# Lab notes: a three-helix-contact minibinder against a PemK/MazF family toxinThe feature that stands out at this site is a tryptophan close to the target's C-terminus: a broad aromatic surface with greasy neighbors on one side and a cluster of arginines on the other. The target is a type II toxin-antitoxin system toxin of the PemK/MazF family, from Streptosporangiales, and toxins of this family typically cut RNA. The binder is a 78-residue minibinder. Every structure and every binding effect described here is computed; none has been measured.

Target sequence: MPHPSDPPKRGEIYWVDHNPARGSEQAGMRPGVIISRDSFNSRMRVVVVATMTSQVKPSLTKVAVMLPRNQPLKKEGQILSFQIMTIDKARLGGYMGCLDKNQIEDLKESLRFVWDL

Starting binder sequence: DEELKKLAIFLLSEDSDKIIREKLKKFDKKFLDKLEYVLVKMLLDRVFDKEENENEAKFVKKFNEVDYILADVLKEKS

Co-folded model of the target and the binder:
């Protein structure tokens, strides 16, 4: 049974509180997957995450990563490689699961494509 | 792209929030959206795979300051 890491590691999925200071009064917990490398995550007060959605759009082939149900979340979803935010580790919510090795490689390829890395 | 990258570097080295804000207000929304892309790319270049042995904390702090001002300016133009 996977457990949250301390410090958080790339591929781990957490509930993330949306920052209301950047927009309307809209606030909400949304899943986010940590994309910053493990050495960064261990040294810094912040991590970098990509937003996840359960509203799957299969046409988002290269700019998103499809996650089947139960791999690792109960419902299917997508990682949106174009929606990136920094978040203070203290603001990470509950641990939701972790990507497997192949899913992490898919995420890396999508991020490299979107951001010309 | 080189113009955008040079502007991003300037903003990340500028200490005055007022100067940053005044500079950003000169540009239209389309240009500022492209600038945001460049800034996030610069963040990811440092935190994704590449090991940095210095100044990551200063970079991330400055990135957050600039990004906050940019988001505020973009909201004013919407």
């Amino acid at each position: 049974m996977p457990h949250p890491s301390d410090p958080p590691k790339r591929g781990e999925i957490y509930w993330v509180d949306h920052n209301p200071a950047r927009g309307s009064e809209q606030a909400g917990m949304r899943p986010g997957v940590i994309i910053s490398r493990d050495s960064f995550n261990s040294r810094m007060r912040v991590v970098v995450v990509a937003t996840m959605t359960s509203q799957v759009k299969p046409s988002l082939t290269k700019v998103a990563v499809m996650l089947p149900r139960n791999q690792p979340l109960k419902k299917e979803g997508q990682i949106l490689s174009f929606q990136i935010m920094t978040i203070d580790k203290a603001r990470l919510g509950g641990y939701m699961g972790c990507l497997d090795k192949n899913q992490i490689e898919d995420l890396k390829e999508s991020l490299r494509f979107v951001w010309d890395l | 792209d080189e113009e955008l990258k040079k502007l991003a570097i300037f903003l990340l080295s500028e200490d005055s929030d007022k100067i940053i804000r005044e500079k950003l207000k000169k540009f239209d929304k389309k240009f500022l959206d492209k600038l945001e892309y460049v800034l996030v790319k610069m963040l990811l270049d440092r935190v994704f795979d590449k090991e940095e042995n210095e100044n990551e904390a200063k970079f991330v702090k400055k990135f957050n300051e600039v990004d906050y001002i940019l988001a505020d300016v973009l909201k004013e133009k919407s």

## The Trp115 site

The tryptophan is Trp115 of the target. In the starting model, binder helix 3 covers it: Tyr37, Val40, Lys41 and Leu44 all touch it, and Val40 and Leu44 also reach target Ile84. Further along, binder Phe48 lies among target Arg10, Lys108, Leu111, Arg112 and Leu117. A loop then carries Asp49, Lys50 and Glu51 past target Arg10, Arg112 and Arg37. Helix 4 follows, with Glu56 facing target Arg37 and Arg43, Ala57 on Met44, Val60 on Phe40, and Asn64 hydrogen bonded to Thr86. This starting design is the first reference.

## The Thr86 edge and the arginine patch

The first variant is L4V + K50E + N64Q, with one swap in helix 1, one in the loop and one in helix 4. It is predicted to diminish binding greatly, and the model finds no dependable placement for it. Leu4 has no steady target contact in the reference, Lys50 holds Arg37 through its backbone, and Asn64 bonds to Thr86. A negative Glu50 should not repel arginines, so these contacts do not explain the loss. The reference stays.

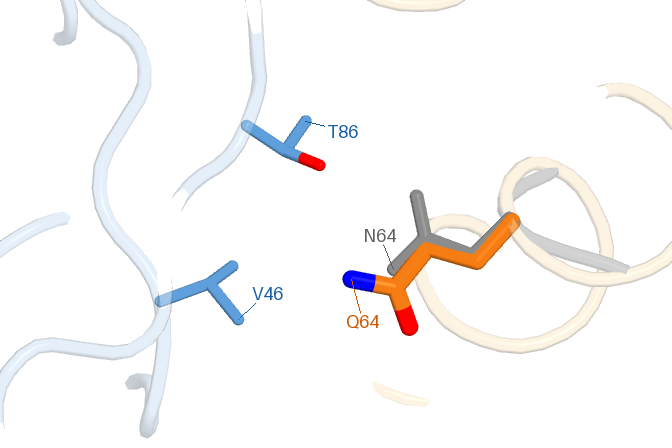
N64Q laid onto the earlier design's pose, near target Val46 and Thr86, with the old side chain in gray, the new one in orange and target residues in blue. The close-ups each come from a single predicted structure, whose polar contacts are dashed; the text goes by what most predictions agree on, which may be fewer bonds.

Next comes L44T + E56P + F63W, one swap in helix 3 and two in helix 4. This variant ranks far worse, again without a reliable pose. Leu44 rests on target Ile84, Trp115 and Leu117, Glu56 pairs with Arg37 and Arg43, and Phe63 only grazes Thr86. Threonine is smaller and more polar than leucine, which may cost greasy contact at Trp115, though the other swaps could matter as much. The reference is unchanged.

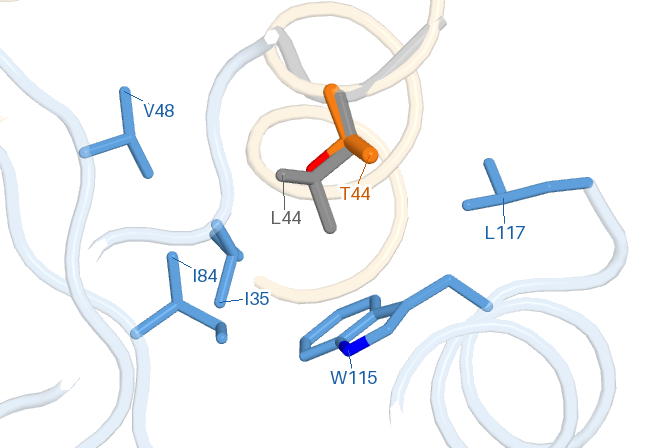
L44T laid onto the earlier design's pose, with target Ile84, Trp115 and Leu117 among the residues drawn.

The variant D45E + E52R + E56K changes the end of helix 3, the loop and the start of helix 4. A large loss is predicted, with no trustworthy interface. In the reference, Glu56 forms salt bridges with target Arg37 and Arg43, Glu52 lightly touches the same pair, and Asp45 brushes Leu117. Two new positive side chains facing two arginines probably repel them. None of the swaps is kept.

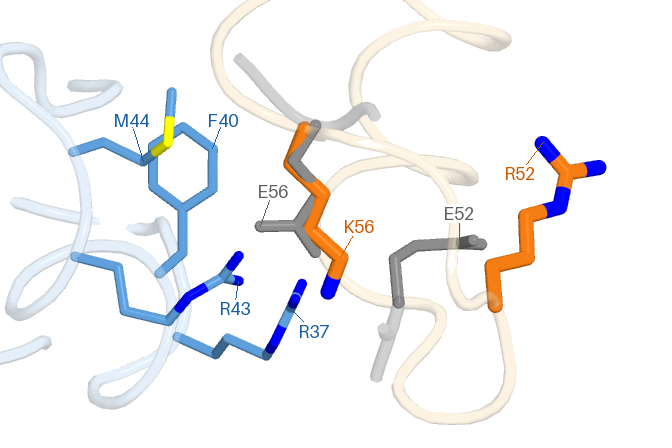
E56K and E52R laid onto the earlier design's pose, with target Arg37, Phe40, Arg43 and Met44.

K41F + D49G + E52I follows, with one swap in helix 3 and two in the loop. It is expected to be a much weaker binder, and its placement cannot be trusted. Lys41 lies on target Trp115 and Asp116 and its side chain hydrogen bonds to the backbone of Asp116. Asp49 makes salt bridges with Arg10 and Arg112, while Glu52 has only slight contact. Glycine has no charge to offer those arginines, a likely part of the loss. The starting design remains the reference.

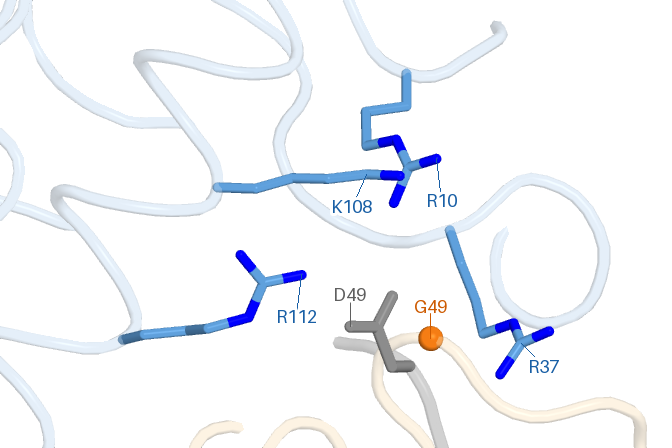
D49G beside target Arg10, Arg37, Lys108 and Arg112.

## Around Leu111 and Trp115

K6R + F48L + N64Q puts swaps in helix 1, helix 3 and helix 4. This variant is predicted to boost binding by a large margin and becomes the new reference, carrying all three swaps. Position 6 has no steady target contact before or after. Phe48 touches Arg10, Lys108, Leu111, Arg112 and Leu117; Leu48 touches only Ile35 and Leu111, while its backbone keeps the hydrogen bond to Arg10. Gln64 keeps the bond to Thr86 and adds packing there, joined by Phe63. Lys41 loses its packing on Trp115, and Val47 loses one backbone bond to Arg37. The smaller leucine may suit the greasy pair Ile35 and Leu111 better, but no variant separates the three swaps.

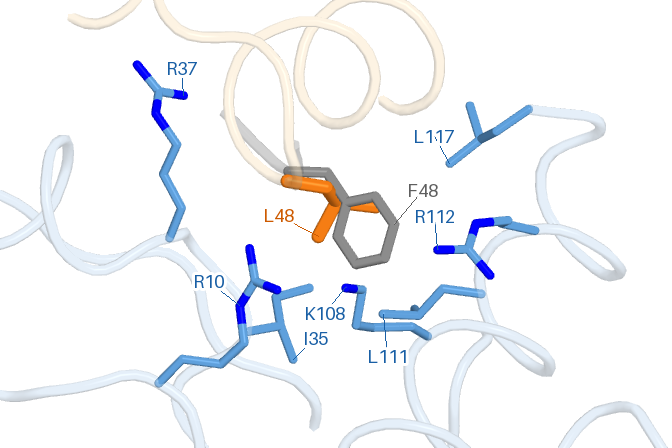
F48L near target Arg10, Ile35, Lys108, Leu111, Arg112 and Leu117.

Against that new reference, the variant Y37W + V47D + A57W alters two helix 3 positions and one in helix 4. It ranks far worse, and its contacts cannot be read with any confidence. Tyr37 lies on target Trp115 and its side chain hydrogen bonds to the backbone of Val114; Val47 sits against Ser36, Phe40 and Val48; Ala57 touches Met44. A charged aspartate is a poor match for Phe40 and Val48, which may contribute. The reference holds.

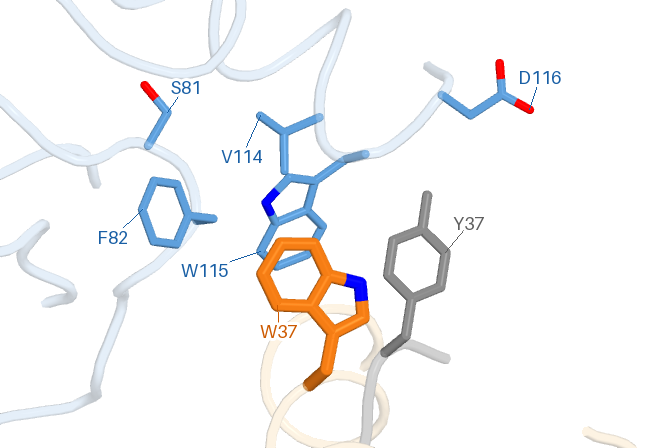
Y37W near target Val114, Trp115 and Asp116.

L43M + D45Q + E56Q changes two residues of helix 3 and one of helix 4. It is a far poorer predicted binder, with no settled pose. Leu43 rests on target Val48 and Thr86, Asp45 grazes Leu117, and Glu56 bridges to Arg37 and Arg43. Glutamine is close to glutamate in size but neutral, so lost charge pairing is a reasonable suspect. Nothing is carried forward.

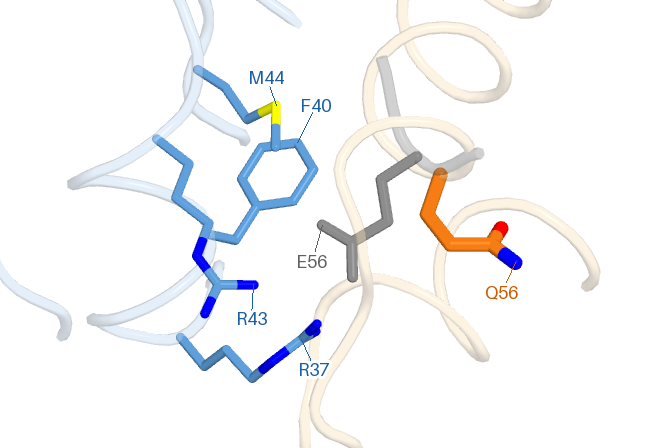
E56Q beside target Arg37, Phe40, Arg43 and Met44.

## The Arg37 loop and the Thr86 strand

K50R + E52G + Q64G makes two swaps in the loop and one in helix 4. A large predicted loss results, and the model cannot place the variant reliably. Lys50 holds target Arg37 by its backbone, Glu52 lightly touches Arg37 and Arg43, and Gln64 both bonds to and rests on Thr86. Glycine has no side chain to reach Thr86, which may be part of the cost. The reference stands.

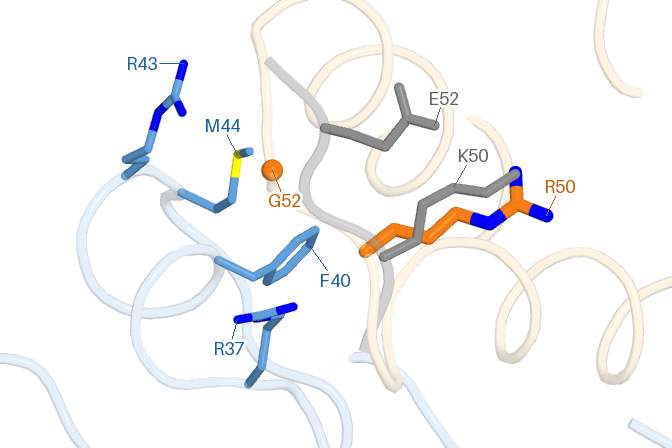
E52G and K50R near target Arg37, Phe40, Arg43 and Met44.

In K18E + K50E + Q64M, the swaps fall in helix 2, the loop and helix 4. The variant ranks worse, though this time with a readable interface. Position 18 has no steady target contact either way. Glu50 gives up the backbone bond to Arg37 for a salt bridge with Arg10, but Asp49 loses its own bridges to Arg10 and Lys108 while gaining a backbone bond to Arg37. Met64 lies on Val46 and Thr86 without the hydrogen bond, Phe63 leaves Thr86, and Glu52 picks up Ser39. Glu50 may largely replace Asp49's charge pairing instead of adding to it. The reference is kept.

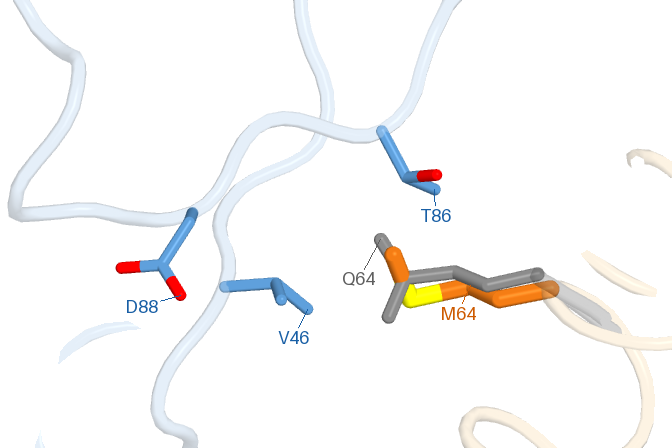
Q64M beside target Val46, Thr86 and Asp88.

V40E + K41H + E56Y pairs two neighboring swaps in helix 3 with one in helix 4. It is predicted to diminish binding severely, with no dependable pose. Val40 rests on target Ile84 and Trp115, Lys41 hydrogen bonds through its side chain to the backbone of Trp115 and Asp116, and Glu56 pairs with Arg37 and Arg43. A negative charge set against Ile84 and Trp115 is a plausible penalty, though not an isolated one. The reference does not move.

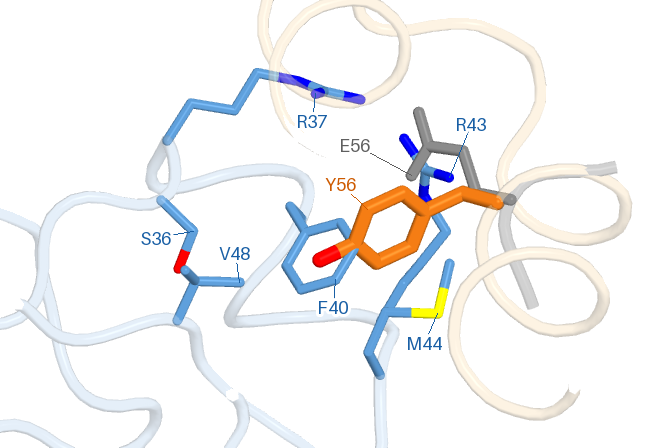
E56Y laid onto the earlier design's pose, with target Arg37, Phe40, Arg43 and Met44 among the residues drawn.

## The Ile84 surface and helix 4

V40N + E52P + F63H takes in helix 3, the loop and helix 4. It is expected to be a stronger binder, a plain gain, and it becomes the reference with all three swaps added to the earlier ones. Asn40 still rests on target Ile84 and Trp115. Pro52 lightly touches Arg37, Ser39 and Arg43, whereas His63 loses Phe63's contact with Thr86. Val47 regains a backbone bond to Arg37, while Leu43 loosens from Val48 and Thr86 and Glu56 loses its bridge to Arg43. More contacts go than arrive, so they do not explain the gain.

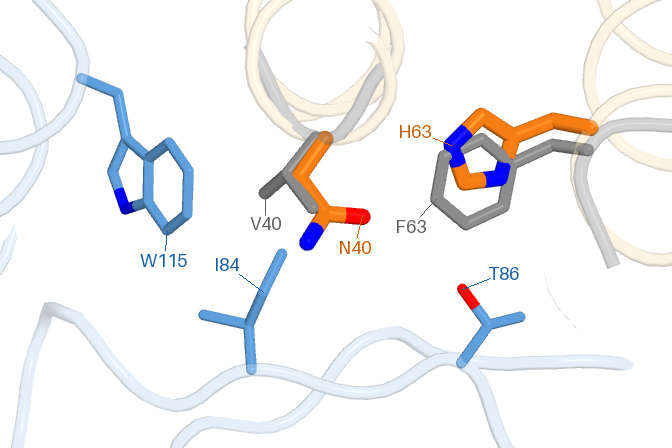
V40N and F63H near target Ile84, Thr86 and Trp115.

Q64E + D72S + K75Y lies entirely in helix 4. This variant ranks far worse than the new reference, and no pose can be trusted. Only Gln64 has a steady target contact beforehand, resting on Thr86; Asp72 and Lys75 have none. Glutamate adds a charge where glutamine is neutral, but the contacts cannot say whether that is the cause. The reference remains.

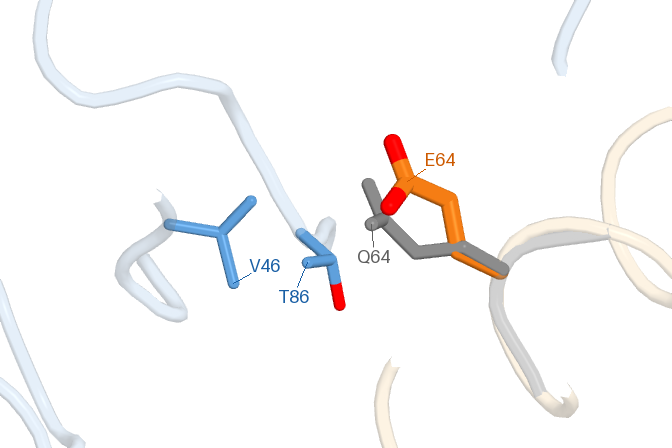
Q64E laid onto the earlier design's pose, near target Val46 and Thr86.

With R46E + L48I + P52A, two swaps are in helix 3 and one is in the loop. A large loss is predicted, and the placement is unreliable. Arg46 reaches target Arg37 through its backbone, Leu48 lies on Ile35 and Leu111 and bonds to Arg10 by its backbone, and Pro52 has only light contact. Isoleucine is as greasy as leucine and of equal size, so neither property accounts for the result. No swap is kept.

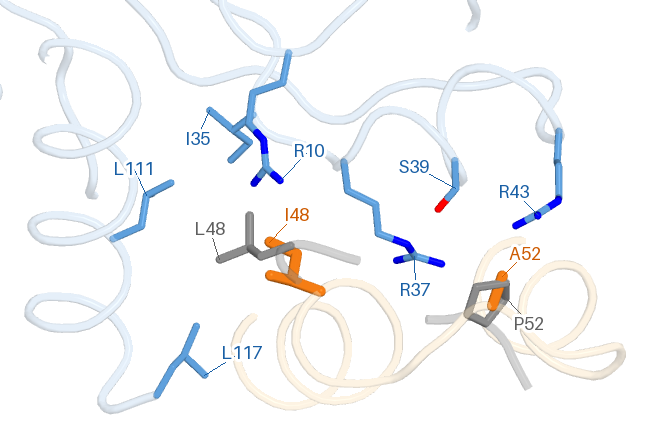
L48I and P52A laid onto the earlier design's pose, with target Arg10, Ile35, Arg37 and Leu111 among the residues drawn.

## Helix 3, the loop and Met44

L43F + R46N + A57T spans helix 3 and helix 4. It is a much poorer predicted binder, with no firm interface. Leu43 lightly touches target Val48 and Thr86, Arg46 bonds to Arg37 by its backbone, and Ala57 rests on Met44. Phenylalanine is bulkier than leucine and may be hard to fit, but the three effects cannot be separated. The reference stays put.

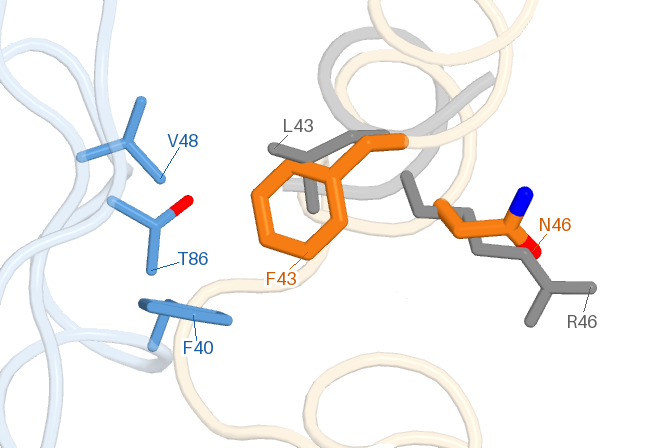
L43F and R46N laid onto the earlier design's pose, with target Phe40, Val48 and Thr86.

The variant E36T + R46D + K50W has two helix 3 swaps and one in the loop. It is predicted to bind far less well, and the model offers no usable pose. Glu36 has no steady target contact, while Arg46 and Lys50 each hold target Arg37 through the backbone. Tryptophan is much bulkier than lysine and could disturb that loop, though this remains a guess. The reference is unchanged.

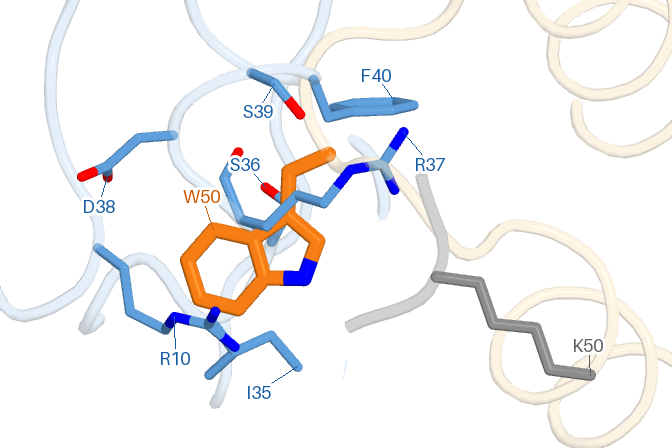
K50W laid onto the earlier design's pose, with target Arg10, Ser36, Arg37 and Ser39 among the residues drawn.

K50M + E56F + A57E changes the loop and two adjacent positions in helix 4. The variant ranks worse, with an interface that can still be read. Met50 only grazes Arg37. Phe56 keeps Phe40 but drops Met44 and the salt bridge to Arg37, while Glu57 touches Met44 and forms a new bridge to Arg43. Glu51 gains a salt bridge to Arg37 and a hydrogen bond to Ser39, and Asp49 a backbone bond to Arg37. Against this, Lys41 loses its bridge to Asp116, and Arg46 and Val47 lose backbone bonds to Arg37. The new charge pairs apparently do not repay those losses. The reference holds.

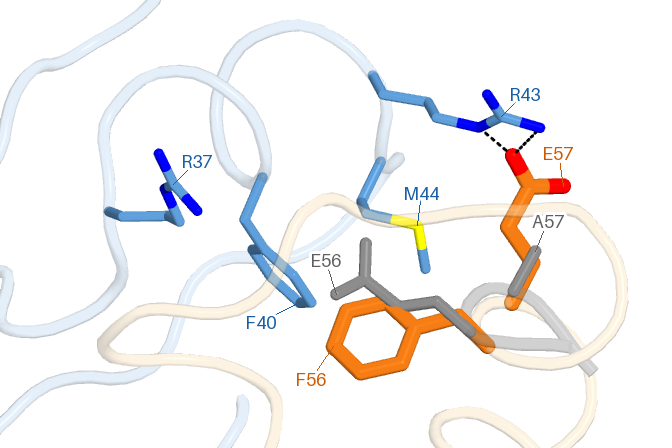
E56F and A57E beside target Arg37, Phe40, Arg43 and Met44.

L43D + L44I + D49E changes two helix 3 neighbors and one loop residue. Binding is predicted to fall sharply, without a reliable pose. Leu43 lightly touches target Val48 and Thr86, Leu44 rests on Ile84 and Trp115, and Asp49 bridges to Arg10, Lys108 and Arg112. Glutamate keeps the charge at 49, so the charged Asp43 beside greasy Val48 is the likelier problem. The swaps are dropped.

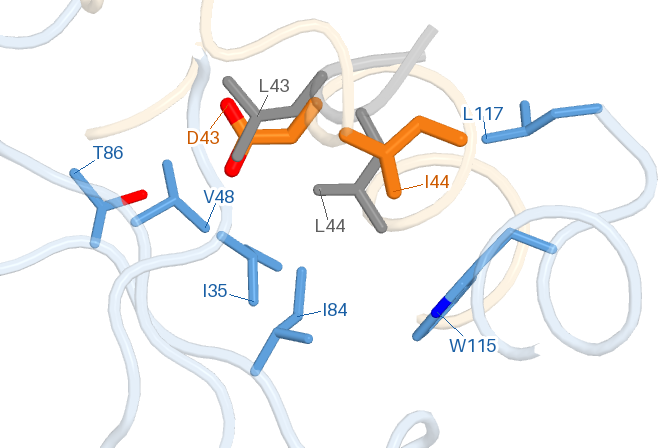
L44I and L43D laid onto the earlier design's pose, with target Val48, Ile84, Thr86 and Trp115 among the residues drawn.

## Leu44 and the outer positions

L44N + D67P + D72Q has one swap in helix 3 and two in helix 4. It ranks far worse, and its pose is not dependable. Leu44 lies on target Ile84 and Trp115; Asp67 and Asp72 have no steady target contact. Asn40 already touches the same two target residues in the reference, so polarity alone is a weak explanation. Proline tends to disrupt helices, which makes Pro67 a suspect. The reference remains.

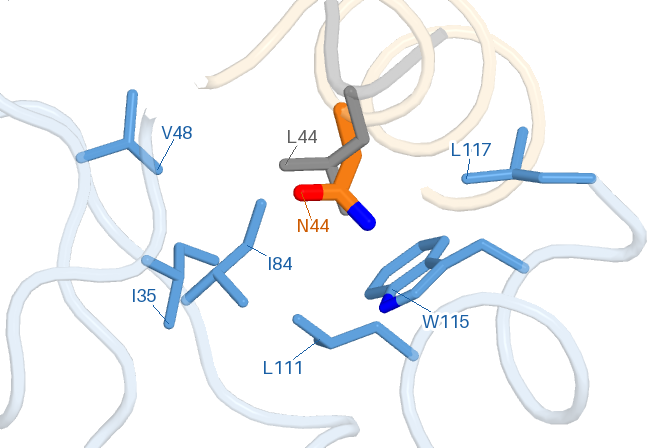
L44N laid onto the earlier design's pose, with target Ile84, Leu111 and Trp115 among the residues drawn.

E51D + D67E + A71V combines one loop swap with two in helix 4. It is a poorer predicted binder, by a plain margin. Glu51 lightly touches target Arg37 and Ser39, whereas Asp51 touches only Arg37; positions 67 and 71 have no steady contact before or after. Aspartate keeps the charge but is shorter, which may explain the lost touch on Ser39. The reference is retained.

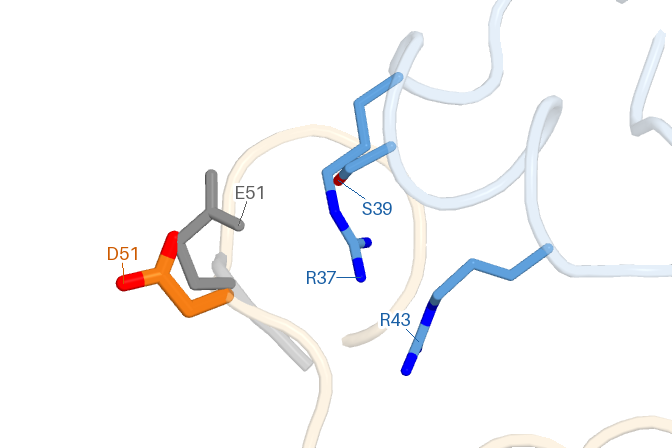
E51D near target Arg37, Ser39 and Arg43.

The overall best is therefore the variant that introduced V40N + E52P + F63H, on top of K6R + F48L + N64Q. It is predicted to bind far better than the starting design.

Final binder sequence: DEELKRLAIFLLSEDSDKIIREKLKKFDKKFLDKLEYVLNKMLLDRVLDKEPNENEAKFVKKHQEVDYILADVLKEKS

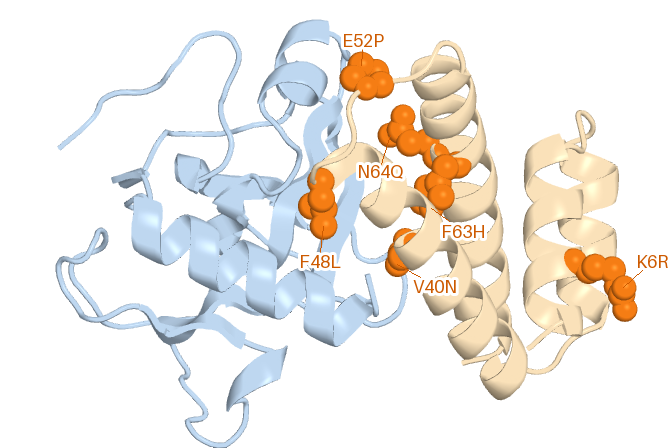
The whole final complex, with the target in pale blue, the binder in pale orange and the side chains that differ from the start as orange spheres.

## What this target wants from a binder

The predictions favor a helix laid across Trp115. In the final model, Tyr37, Asn40 and Leu44 cover it, with Asn40 and Leu44 also on Ile84, and Lys41 pairs with Asp116. Position 40 accepts a neutral polar side chain, while the one variant with an acid there fares badly. At 44, leucine outlasts threonine, isoleucine and asparagine, always in company with other swaps. Position 43 likewise keeps leucine over methionine, phenylalanine and aspartate.

Near Ile35 and Leu111, leucine at 48 is favored: it arrives with a large gain, while phenylalanine belongs to the weaker start and isoleucine to a failed combination. Val47 suits Ser36 and Phe40, and aspartate there is best avoided.

The arginines call for acids. Asp49 faces Arg10, Lys108 and Arg112, and Glu56 faces Arg37. Proline, lysine, glutamine, tyrosine and phenylalanine at 56 all appear in losing variants. An extra acid is no sure benefit, as the variants with Glu50 and Glu57 show. The backbone at 46, 47 and 50 also holds Arg37, so changes there carry risk even where the side chain seems idle; every swap tried at 46 or 50 sits in a losing variant.

On helix 4, a small alanine at 57 suits Met44, Val60 meets Phe40, and glutamine at 64 suits Thr86 better than glycine, methionine or glutamate appear to. Proline at 52 is compatible with the best design, though its own share of the gain is unknown. Because the swaps were tested in threes, these are leanings, and single swaps would be the way to sharpen them.